The target was cystatin A: MIPGGLTDAKPATPEIQEMVNKFKTQLEEETNENYEEFEAVEYKTQVVAGINYYVKVRVGEDRYIHMKIFKPLPGQNQDLVLSGYQIDKSKNDELIGFQ

The starting binder was a nanobody, numbered sequentially along its chain: QVQLVESGGGLVQPGGSLRLSCAASGFEGYDISDILMGWFRQAPGQGLEAVAAINGDGSNTYYADSVKGRFTISRDNSKNTLYLQMNSLRAEDTAVYYCAADNILSIGASEDDWYWGQGTLVTVSS

Modelled complex:
Amino acid sequence: MIPGGLTDAKPATPEIQEMVNKFKTQLEEETNENYEEFEAVEYKTQVVAGINYYVKVRVGEDRYIHMKIFKPLPGQNQDLVLSGYQIDKSKNDELIGFQ
Amino acid sequence: QVQLVESGGGLVQPGGSLRLSCAASGFEGYDISDILMGWFRQAPGQGLEAVAAINGDGSNTYYADSVKGRFTISRDNSKNTLYLQMNSLRAEDTAVYYCAADNILSIGASEDDWYWGQGTLVTVSS
């Protein structure tokens, strides 16, 4: 369990949607599923040696995925990284920290 | 347009203290509680080092090991101002210190993904 430090949940923005879209194909390959719906609905952030974005993504009726995306601090020529995900979440499952 | 303006740098003796300020403007339309801010420094001939960071509501902070216990980051969102209290300063703290804010509109992790101030010089010397 990752200690606290997540913000309150915020509604997803077009920028957050763009962020998760970068990883849609990777996620589909890893879960062996094609997602016809892929709508970010809310997110939380966590300060580490960068920023962890935990994003709740709707992929169907009462079907959600929690995605963890890491944004490194400046000084590195590195892109965002999909650090992990949890499938089979429901609408009311709260975003919480995970590895 | 987002602007970050640092102040408070200068010459100080080892063991001394300085307080850096960063005035932020141009964040119209942003939820300031979503804007992570931080202090970074660059010594001559060295790369950029993250010194400290603080999340939007001030509830979570990060410090580089080299400054833990000596530096304190804080923010006053009513004034759109970020602070760095630097105590017990050492010669190796000599650097240009930069204020930076997370550019949530960018999806990359390069320096272009952040808004940056102009820098303020801190010199720790006898």

All structures and binding outcomes here were predicted by modelling, and none was measured.

## Step 1: Positions 36, 62 and 108

The binder received Leu36→Met, Tyr62→Ile and Gly108→Arg. Leu36 had rested on the target's Val47 and Ile51, Tyr62 had covered its Val48, Ala49 and Leu73, and Gly108 had grazed its Lys71.

Predicted engagement of the target stayed about the same, so the starting design was kept. Met36 and Arg108 had the same partners as before. Ile62 met target Val47 and Val48 but left Ala49 and Leu73, while binder Asn60 lost target Val47. The hydrophobic contacts may have been rearranged at little cost, or opposing effects may have cancelled.

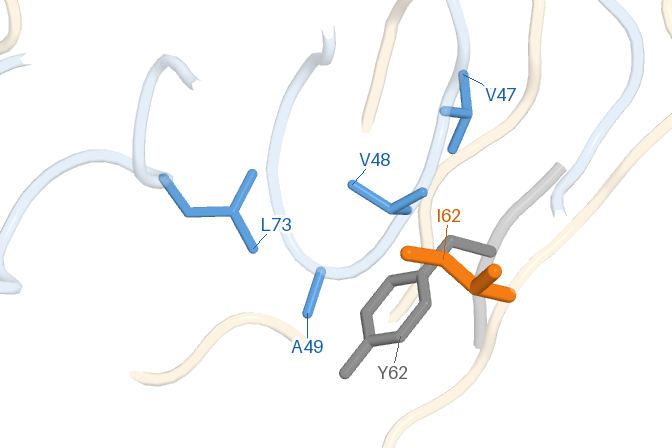
Tyr62→Ile is shown with the old side chain in gray, the new one in orange, and target Val47, Val48, Ala49 and Leu73 in blue. Here and below, any dashes link polar atoms that lie close in one sampled model; the text counts only contacts that most of the models share.

## Step 2: Positions 60, 109 and 111

Next came Asn60→Glu, Ala109→Gly and Glu111→Phe. Asn60 had hydrogen-bonded to the backbone of target Gly5 and leaned on Val47. Ala109 had contacted target Pro72 and Asp79, and Glu111 had brushed target Pro74 and Gly75.

Against the best design so far, the variant was predicted to bind worse and was dropped. It could not be placed reliably on the target, so its contacts offered no explanation.

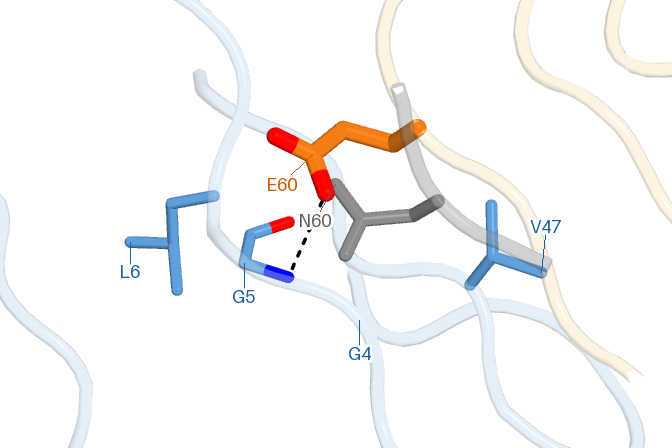
Asn60→Glu is shown with target Gly4, Gly5, Leu6 and Val47.

## Step 3: Position 111

Glu111→Thr was tried alone, at a CDR3 position that only skimmed target Pro74 and Gly75.

Its computed effect on binding was essentially null, and the starting design stayed. Thr111 skimmed the same residues, while binder Asn55 lost target Val47 and binder Ala109 lost target Asp79. Probably neither glutamate nor threonine engaged this loop enough to matter.

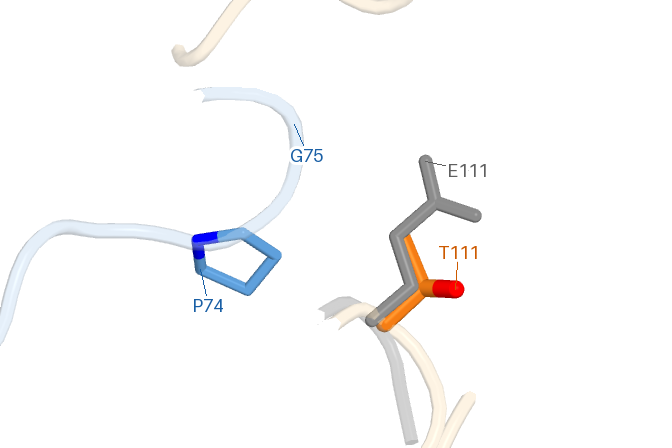
Glu111→Thr is shown with target Pro74 and Gly75.

## Step 4: Positions 32, 59 and 60

This step combined Ile32→Glu in CDR1 with Ser59→Gly and Asn60→Ser in CDR2. Only Asn60 had held steady contacts, with target Gly5 and Val47.

Predicted binding was greatly improved, and all three changes were carried forward. Ser60 hydrogen-bonded to the target backbone at both Gly5 and Val47, Gly59 lightly touched target Gly5, and Glu32 found no lasting partner.

In CDR3, Ile104 settled against target Ile51 and bonded through its backbone to target Tyr53, while Leu105 reached target Ile16. Binder Asp102 gave up its bond to that tyrosine, and Ala109 lost target Asp79. Smaller CDR2 side chains may have let the whole binder seat better, but no single change could be credited.

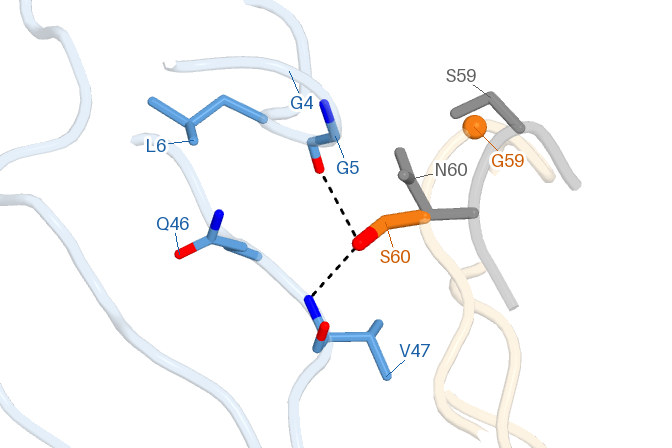
Asn60→Ser and Ser59→Gly are shown with target Gly5, Gln46 and Val47.

## Step 5: Positions 53, 104 and 107

The binder changes were Ala53→Gln, Ile104→Leu and Ile107→Pro. Ala53 had grazed target Val47, Ile104 had lain against target Ile51 and Tyr53, and Ile107 against Glu18 and Met19 of the target's helix.

In sum, the prediction was a large setback, and the changes were discarded. Gln53 pressed on target Val47, Leu104 kept the backbone bond but lost packing against target Tyr53, and Pro107 moved to target Glu15. Binder Asn55, Tyr62 and Leu105 lost target Val47, Leu73 and Glu15, respectively. Proline restricts the backbone and may have distorted CDR3, though the other changes could also have contributed.

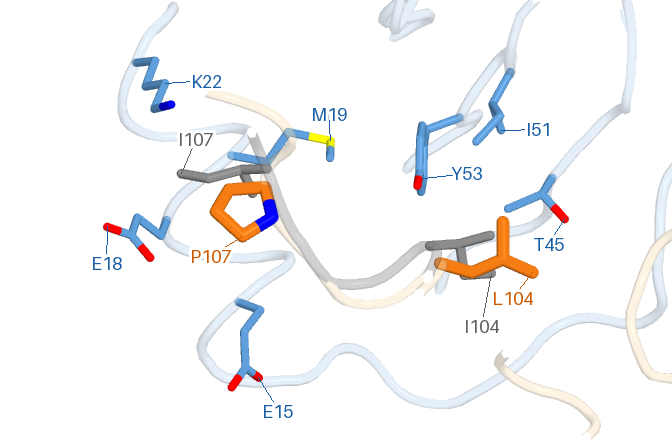
Ile107→Pro and Ile104→Leu are shown with target Glu15, Glu18, Met19, Ile51 and Tyr53.

## Step 6: Positions 54, 108 and 109

Ile54→Leu was joined by Gly108→Tyr and Ala109→Gly. Ile54 had brushed target Val47, and the other two had no regular partners.

With these changes, the binder's expected affinity held roughly steady, and they were not kept. Tyr108 just reached target Glu18, Leu54 and Gly109 made no lasting contact, and binder Glu111 gained target Pro74. These positions seemed tolerant, perhaps because they lay at the fringe of the interface.

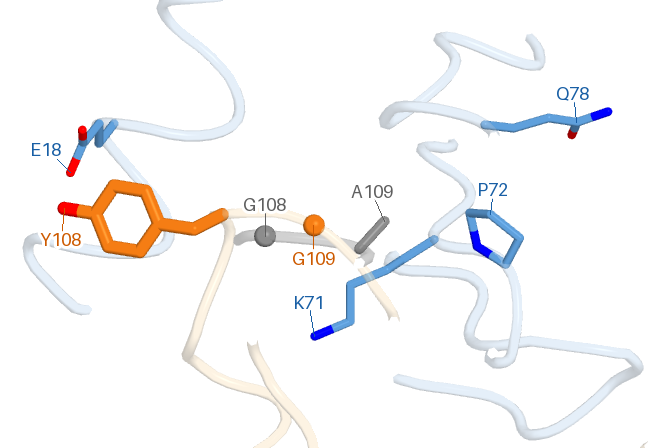
Ala109→Gly and Gly108→Tyr are shown with target Glu18, Lys71, Pro72 and Gln78.

## Step 7: Position 106

Ser106→Ile altered a CDR3 residue whose backbone hydrogen-bonded to target Lys71.

Modelled engagement persisted essentially unchanged, and serine was retained. Ile106 made the same bond, which suggested that the main chain did the work here and the side chain mattered little.

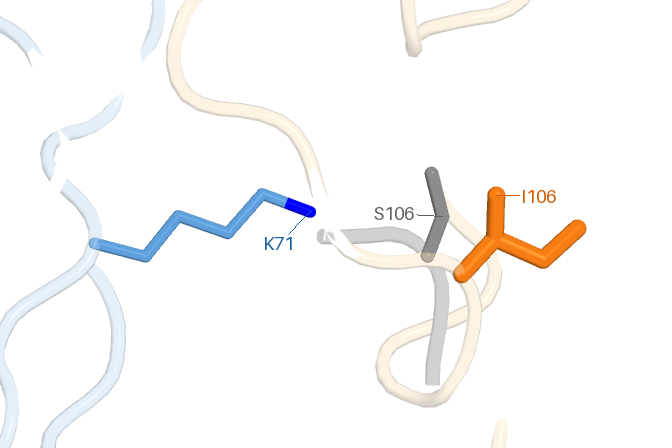
Ser106→Ile is shown with target Lys71.

## Step 8: Positions 59, 62 and 107

The binder took Gly59→Phe, Tyr62→His and Ile107→Pro. Gly59 had skimmed the target's Gly5, Tyr62 had covered its Val48, Ala49 and Leu73, and Ile107 its Glu18 and Met19.

Compared with the best design so far, predicted binding was worse, and the variant was set aside. Phe59 reached target Met1, His62 bonded to the backbone of target Val48 but left Leu73, and Pro107 held only target Glu18. Binder Ser60 lost its bond to target Gly5, and Leu105 lost target Glu15. As in step 5, thinner coverage of the target's Leu73 and helix was a plausible cause.

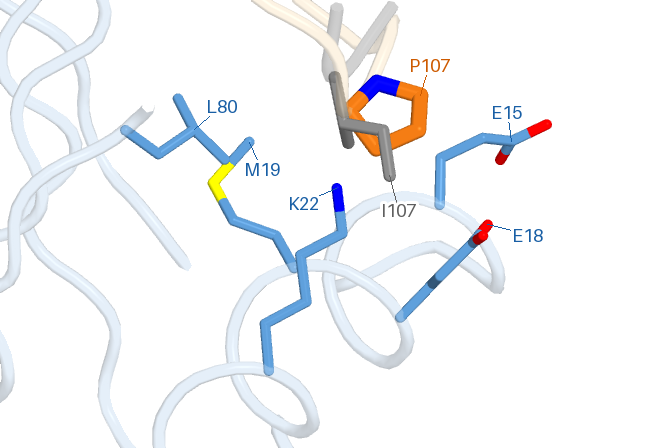
Ile107→Pro is shown with target Glu15, Glu18, Met19 and Lys22.

## Step 9: Positions 53, 62 and 105

Ala53→Tyr, Tyr62→Met and Leu105→Pro came together. Ala53 had grazed target Val47, Tyr62 had spanned target Val48, Ala49 and Leu73, and Leu105 had rested on target Glu15 and Ile16.

The computed result amounted to a major setback, and nothing was retained. No trustworthy bound arrangement emerged, so crowding by the new tyrosine or strain from proline remained conjecture.

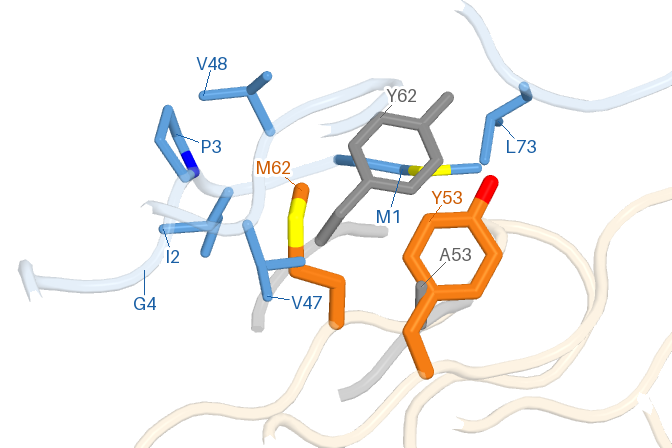
Tyr62→Met and Ala53→Tyr are shown with target Met1 through Gly4, Val47, Val48 and Leu73.

## Step 10: Position 111

Glu111→Gly removed a side chain that had no steady target contact in the best design so far.

The binder's predicted affinity rose through this change, and Gly111 was carried forward. It made only glancing contact with target Gln78, too little to explain the gain. Shedding the charge or freeing the backbone might have helped, although uncharged threonine had made little difference in the starting design.

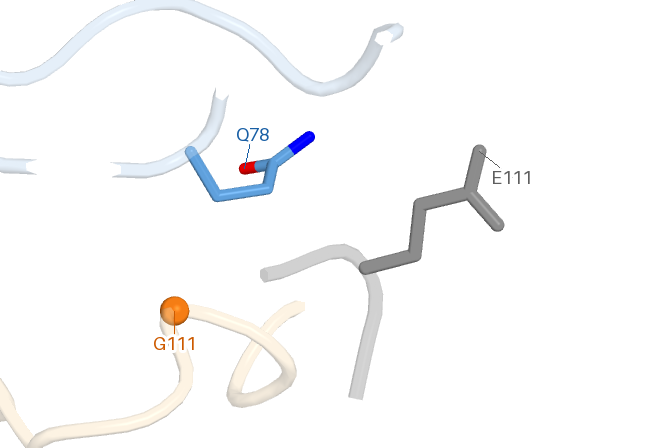
Glu111→Gly is shown near target Gln78, with the old binder laid onto the new pose.

## Step 11: Positions 36, 110 and 114

The changes were Leu36→Ile, Ser110→Tyr and Trp114→Gln. Leu36 had contacted target Val47, Ser110 had no regular partner, and Trp114 had lain across target Leu73 and Pro74.

Predicted engagement waned sharply, and the variant was dropped. Ile36 added target Ile51, and Tyr110 stayed unengaged. Gln114 kept target Pro74 and bonded to Gln78 but lost Leu73, which binder Tyr62 also left while gaining target Val47. Uncovering that leucine probably cost more than an exposed hydrogen bond could repay, though the tryptophan change was not tested alone.

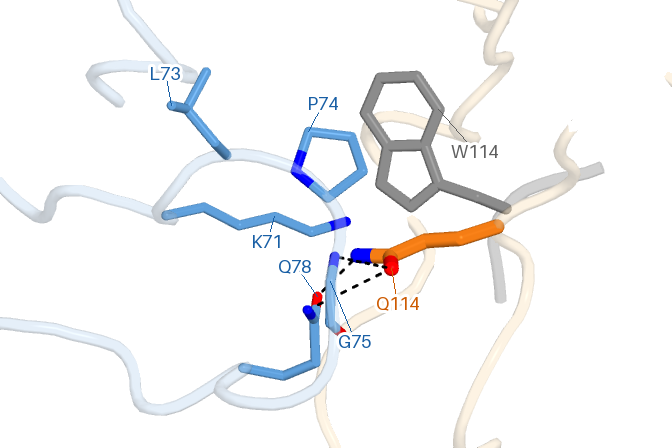
Trp114→Gln is shown with target Leu73, Pro74 and Gln78.

## Step 12: Positions 60, 104 and 105

Ser60→Ile accompanied Ile104→Leu and Leu105→Met. Ser60 had bonded to the backbone of target Val47, Ile104 had engaged target Ile51 and Tyr53, and Leu105 had nestled among target Glu15, Ile16 and Tyr43.

Relative to the best design so far, computed binding was far worse, and the changes were rejected. The binder shifted, placing Ile60 on target Gly5, Leu6 and Thr7. Leu104 only brushed target Glu15 and Tyr53, and Met105 kept only target Glu15. Isoleucine's side chain cannot hydrogen-bond, and that loss, together with looser CDR3 packing, likely outweighed the contacts gained elsewhere.

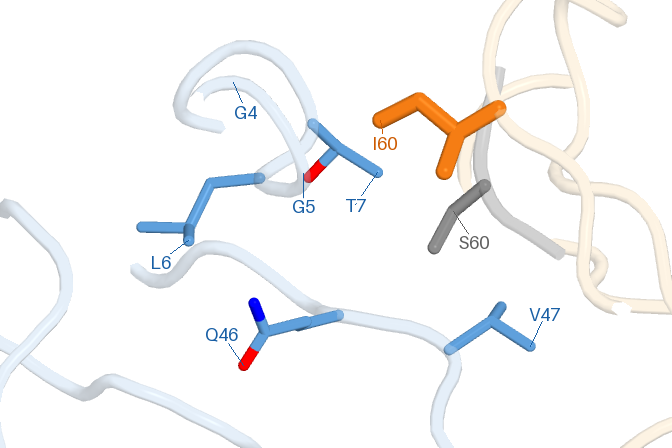
Ser60→Ile is shown with target Gly5, Leu6, Thr7 and Val47.

## Step 13: Positions 59, 105 and 106

This step made Gly59→Ser, Leu105→Gly and Ser106→Thr. Gly59 had grazed target Gly5, Leu105 had sat against target Glu15, Ile16 and Tyr43, and the Ser106 backbone had bonded to target Lys71.

Overall, a severe setback was predicted, and the best design so far stood. Ser59 had no steady contact, Gly105 merely skimmed target Thr13, Glu15 and Tyr43, and Thr106 brushed target Glu15 without the Lys71 bond. Removing leucine's bulk plausibly unseated this stretch of CDR3, though its share of the loss was not isolated.

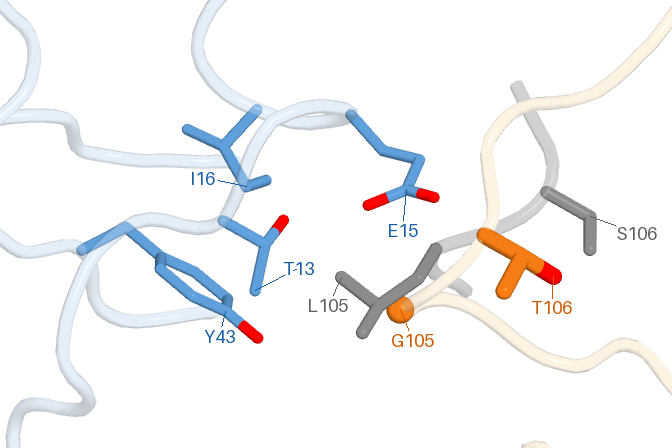
Leu105→Gly and Ser106→Thr are shown with target Thr13, Glu15, Ile16 and Tyr43.

## Step 14: Position 62

Tyr62→Ile was now made alone, replacing the ring that covered target Val48, Ala49 and Leu73.

Its predicted effect on binding was strongly unfavorable, so tyrosine stayed. Ile62 touched target Val47 and Val48 but not Ala49 or Leu73, and binder Ser60 lost its bond to the target's Val47 backbone. The shorter, branched side chain apparently could not bridge the two target loops. In step 1, the accompanying changes or the different background may have masked this cost.

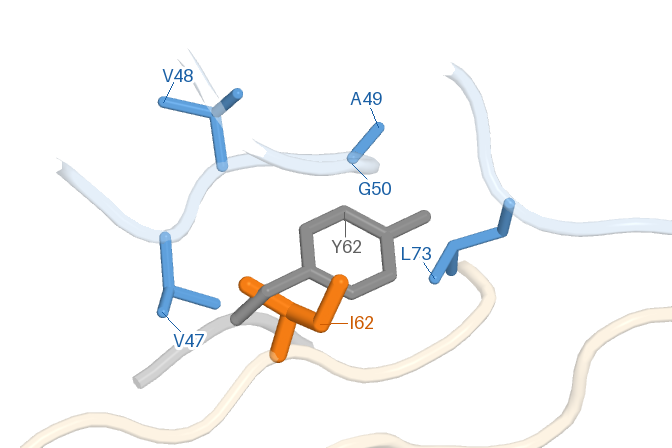
Tyr62→Ile is shown with target Val47, Val48, Ala49, Gly50 and Leu73.

## Step 15: Positions 61, 62 and 111

Thr61→Leu, Tyr62→Val and Gly111→Thr followed. Thr61 had brushed target Val47, Tyr62 had bridged target Val48, Ala49 and Leu73, and Gly111 had grazed target Gln78.

Modelled binding was heavily impaired, and the changes were discarded. Leu61 remained marginal, and Thr111 met target Pro74. Val62 contacted only target Val47 and Val48, and binder Ala50 also lost target Leu73. The resemblance to step 14 pointed to the missing ring as the likely cause.

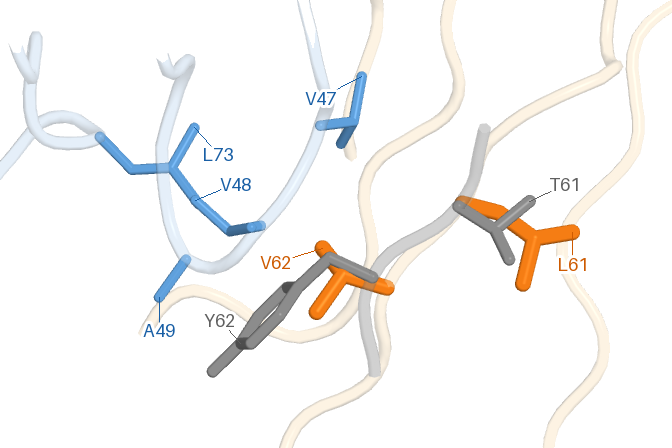
Tyr62→Val and Thr61→Leu are shown with target Val47, Val48, Ala49 and Leu73.

## Step 16: Positions 60, 108 and 111

The binder received Ser60→Asn, Gly108→Ser and Gly111→Phe. Ser60 had touched target Val47 and bonded to its backbone, Gly108 had no lasting partner, and Gly111 had skimmed target Gln78.

Expected binding was improved, and all three changes were kept. Asn60 preserved serine's contacts, Ser108 grazed target Lys71, and Phe111 lay on target Pro74 and Gly75. Binder Ile107 gained target Glu18, and Ala109 gained target Pro72 and Gln78. An aromatic ring suits a proline and glycine surface and may have helped. It was never tried alone, however, and had also appeared in the poorer variant of step 2.

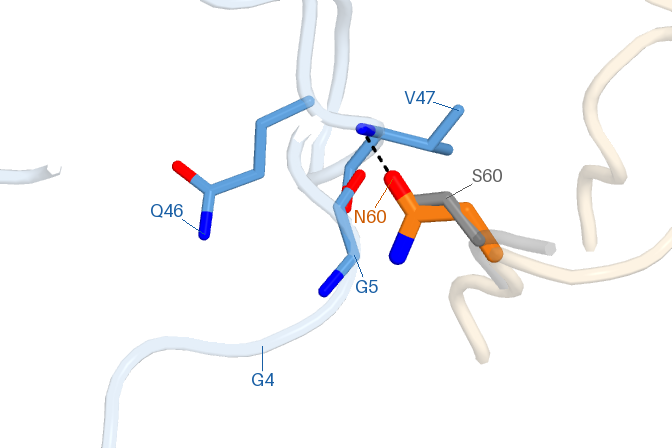
Ser60→Asn is shown with target Gly4, Gly5, Gln46 and Val47.

## The final design

The best design overall came from step 16 and was predicted to bind far better than the start. It carried Ile32→Glu, Ser59→Gly, Gly108→Ser and Glu111→Phe, with asparagine restored at position 60.

Its sequence was: QVQLVESGGGLVQPGGSLRLSCAASGFEGYDESDILMGWFRQAPGQGLEAVAAINGDGGNTYYADSVKGRFTISRDNSKNTLYLQMNSLRAEDTAVYYCAADNILSISASFDDWYWGQGTLVTVSS

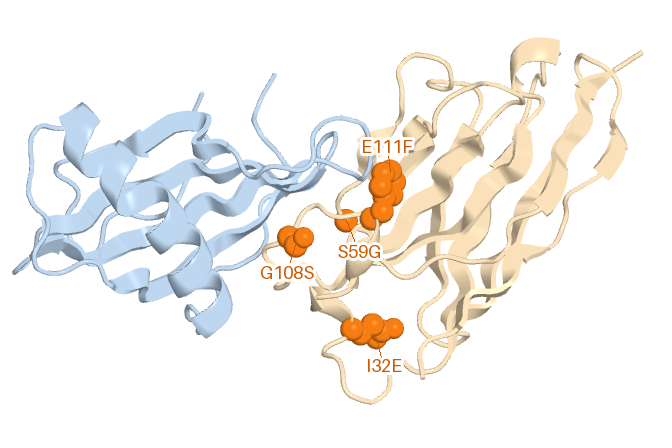
The final complex is shown with the target in pale blue, the binder in pale orange, and side chains that differ from the start as orange spheres.

The predictions favored broad nonpolar cover for the target's Val47 to Ala49 segment and its Leu73 to Gly75 loop. Binder Tyr62, whose ring bridged the two, had the clearest support. Binder Leu36 and Asn55 lay on the first, while Phe40, Phe111, Trp114 and Trp116 gave the second an aromatic surround.

In CDR3, they favored aliphatic side chains: Ile104 against target Ile51, and Leu105 and Ile107 along the target's helix. Position 60 suited a small hydrogen-bonding residue, serine or asparagine, facing the target's Val47 backbone. The final model also paired acidic binder Asp34 and Asp102 with target Lys10 and Lys71, and bonded the binder backbone at 104 and 106 to target Tyr53 and Lys71.

The predictions argued against trading Tyr62 for a shorter branched residue. On the weaker evidence of combined changes, they also disfavored proline at 105 or 107, loss of Ile104, Leu105 or Trp114, larger residues at binder position 53, and glutamate or isoleucine at 60.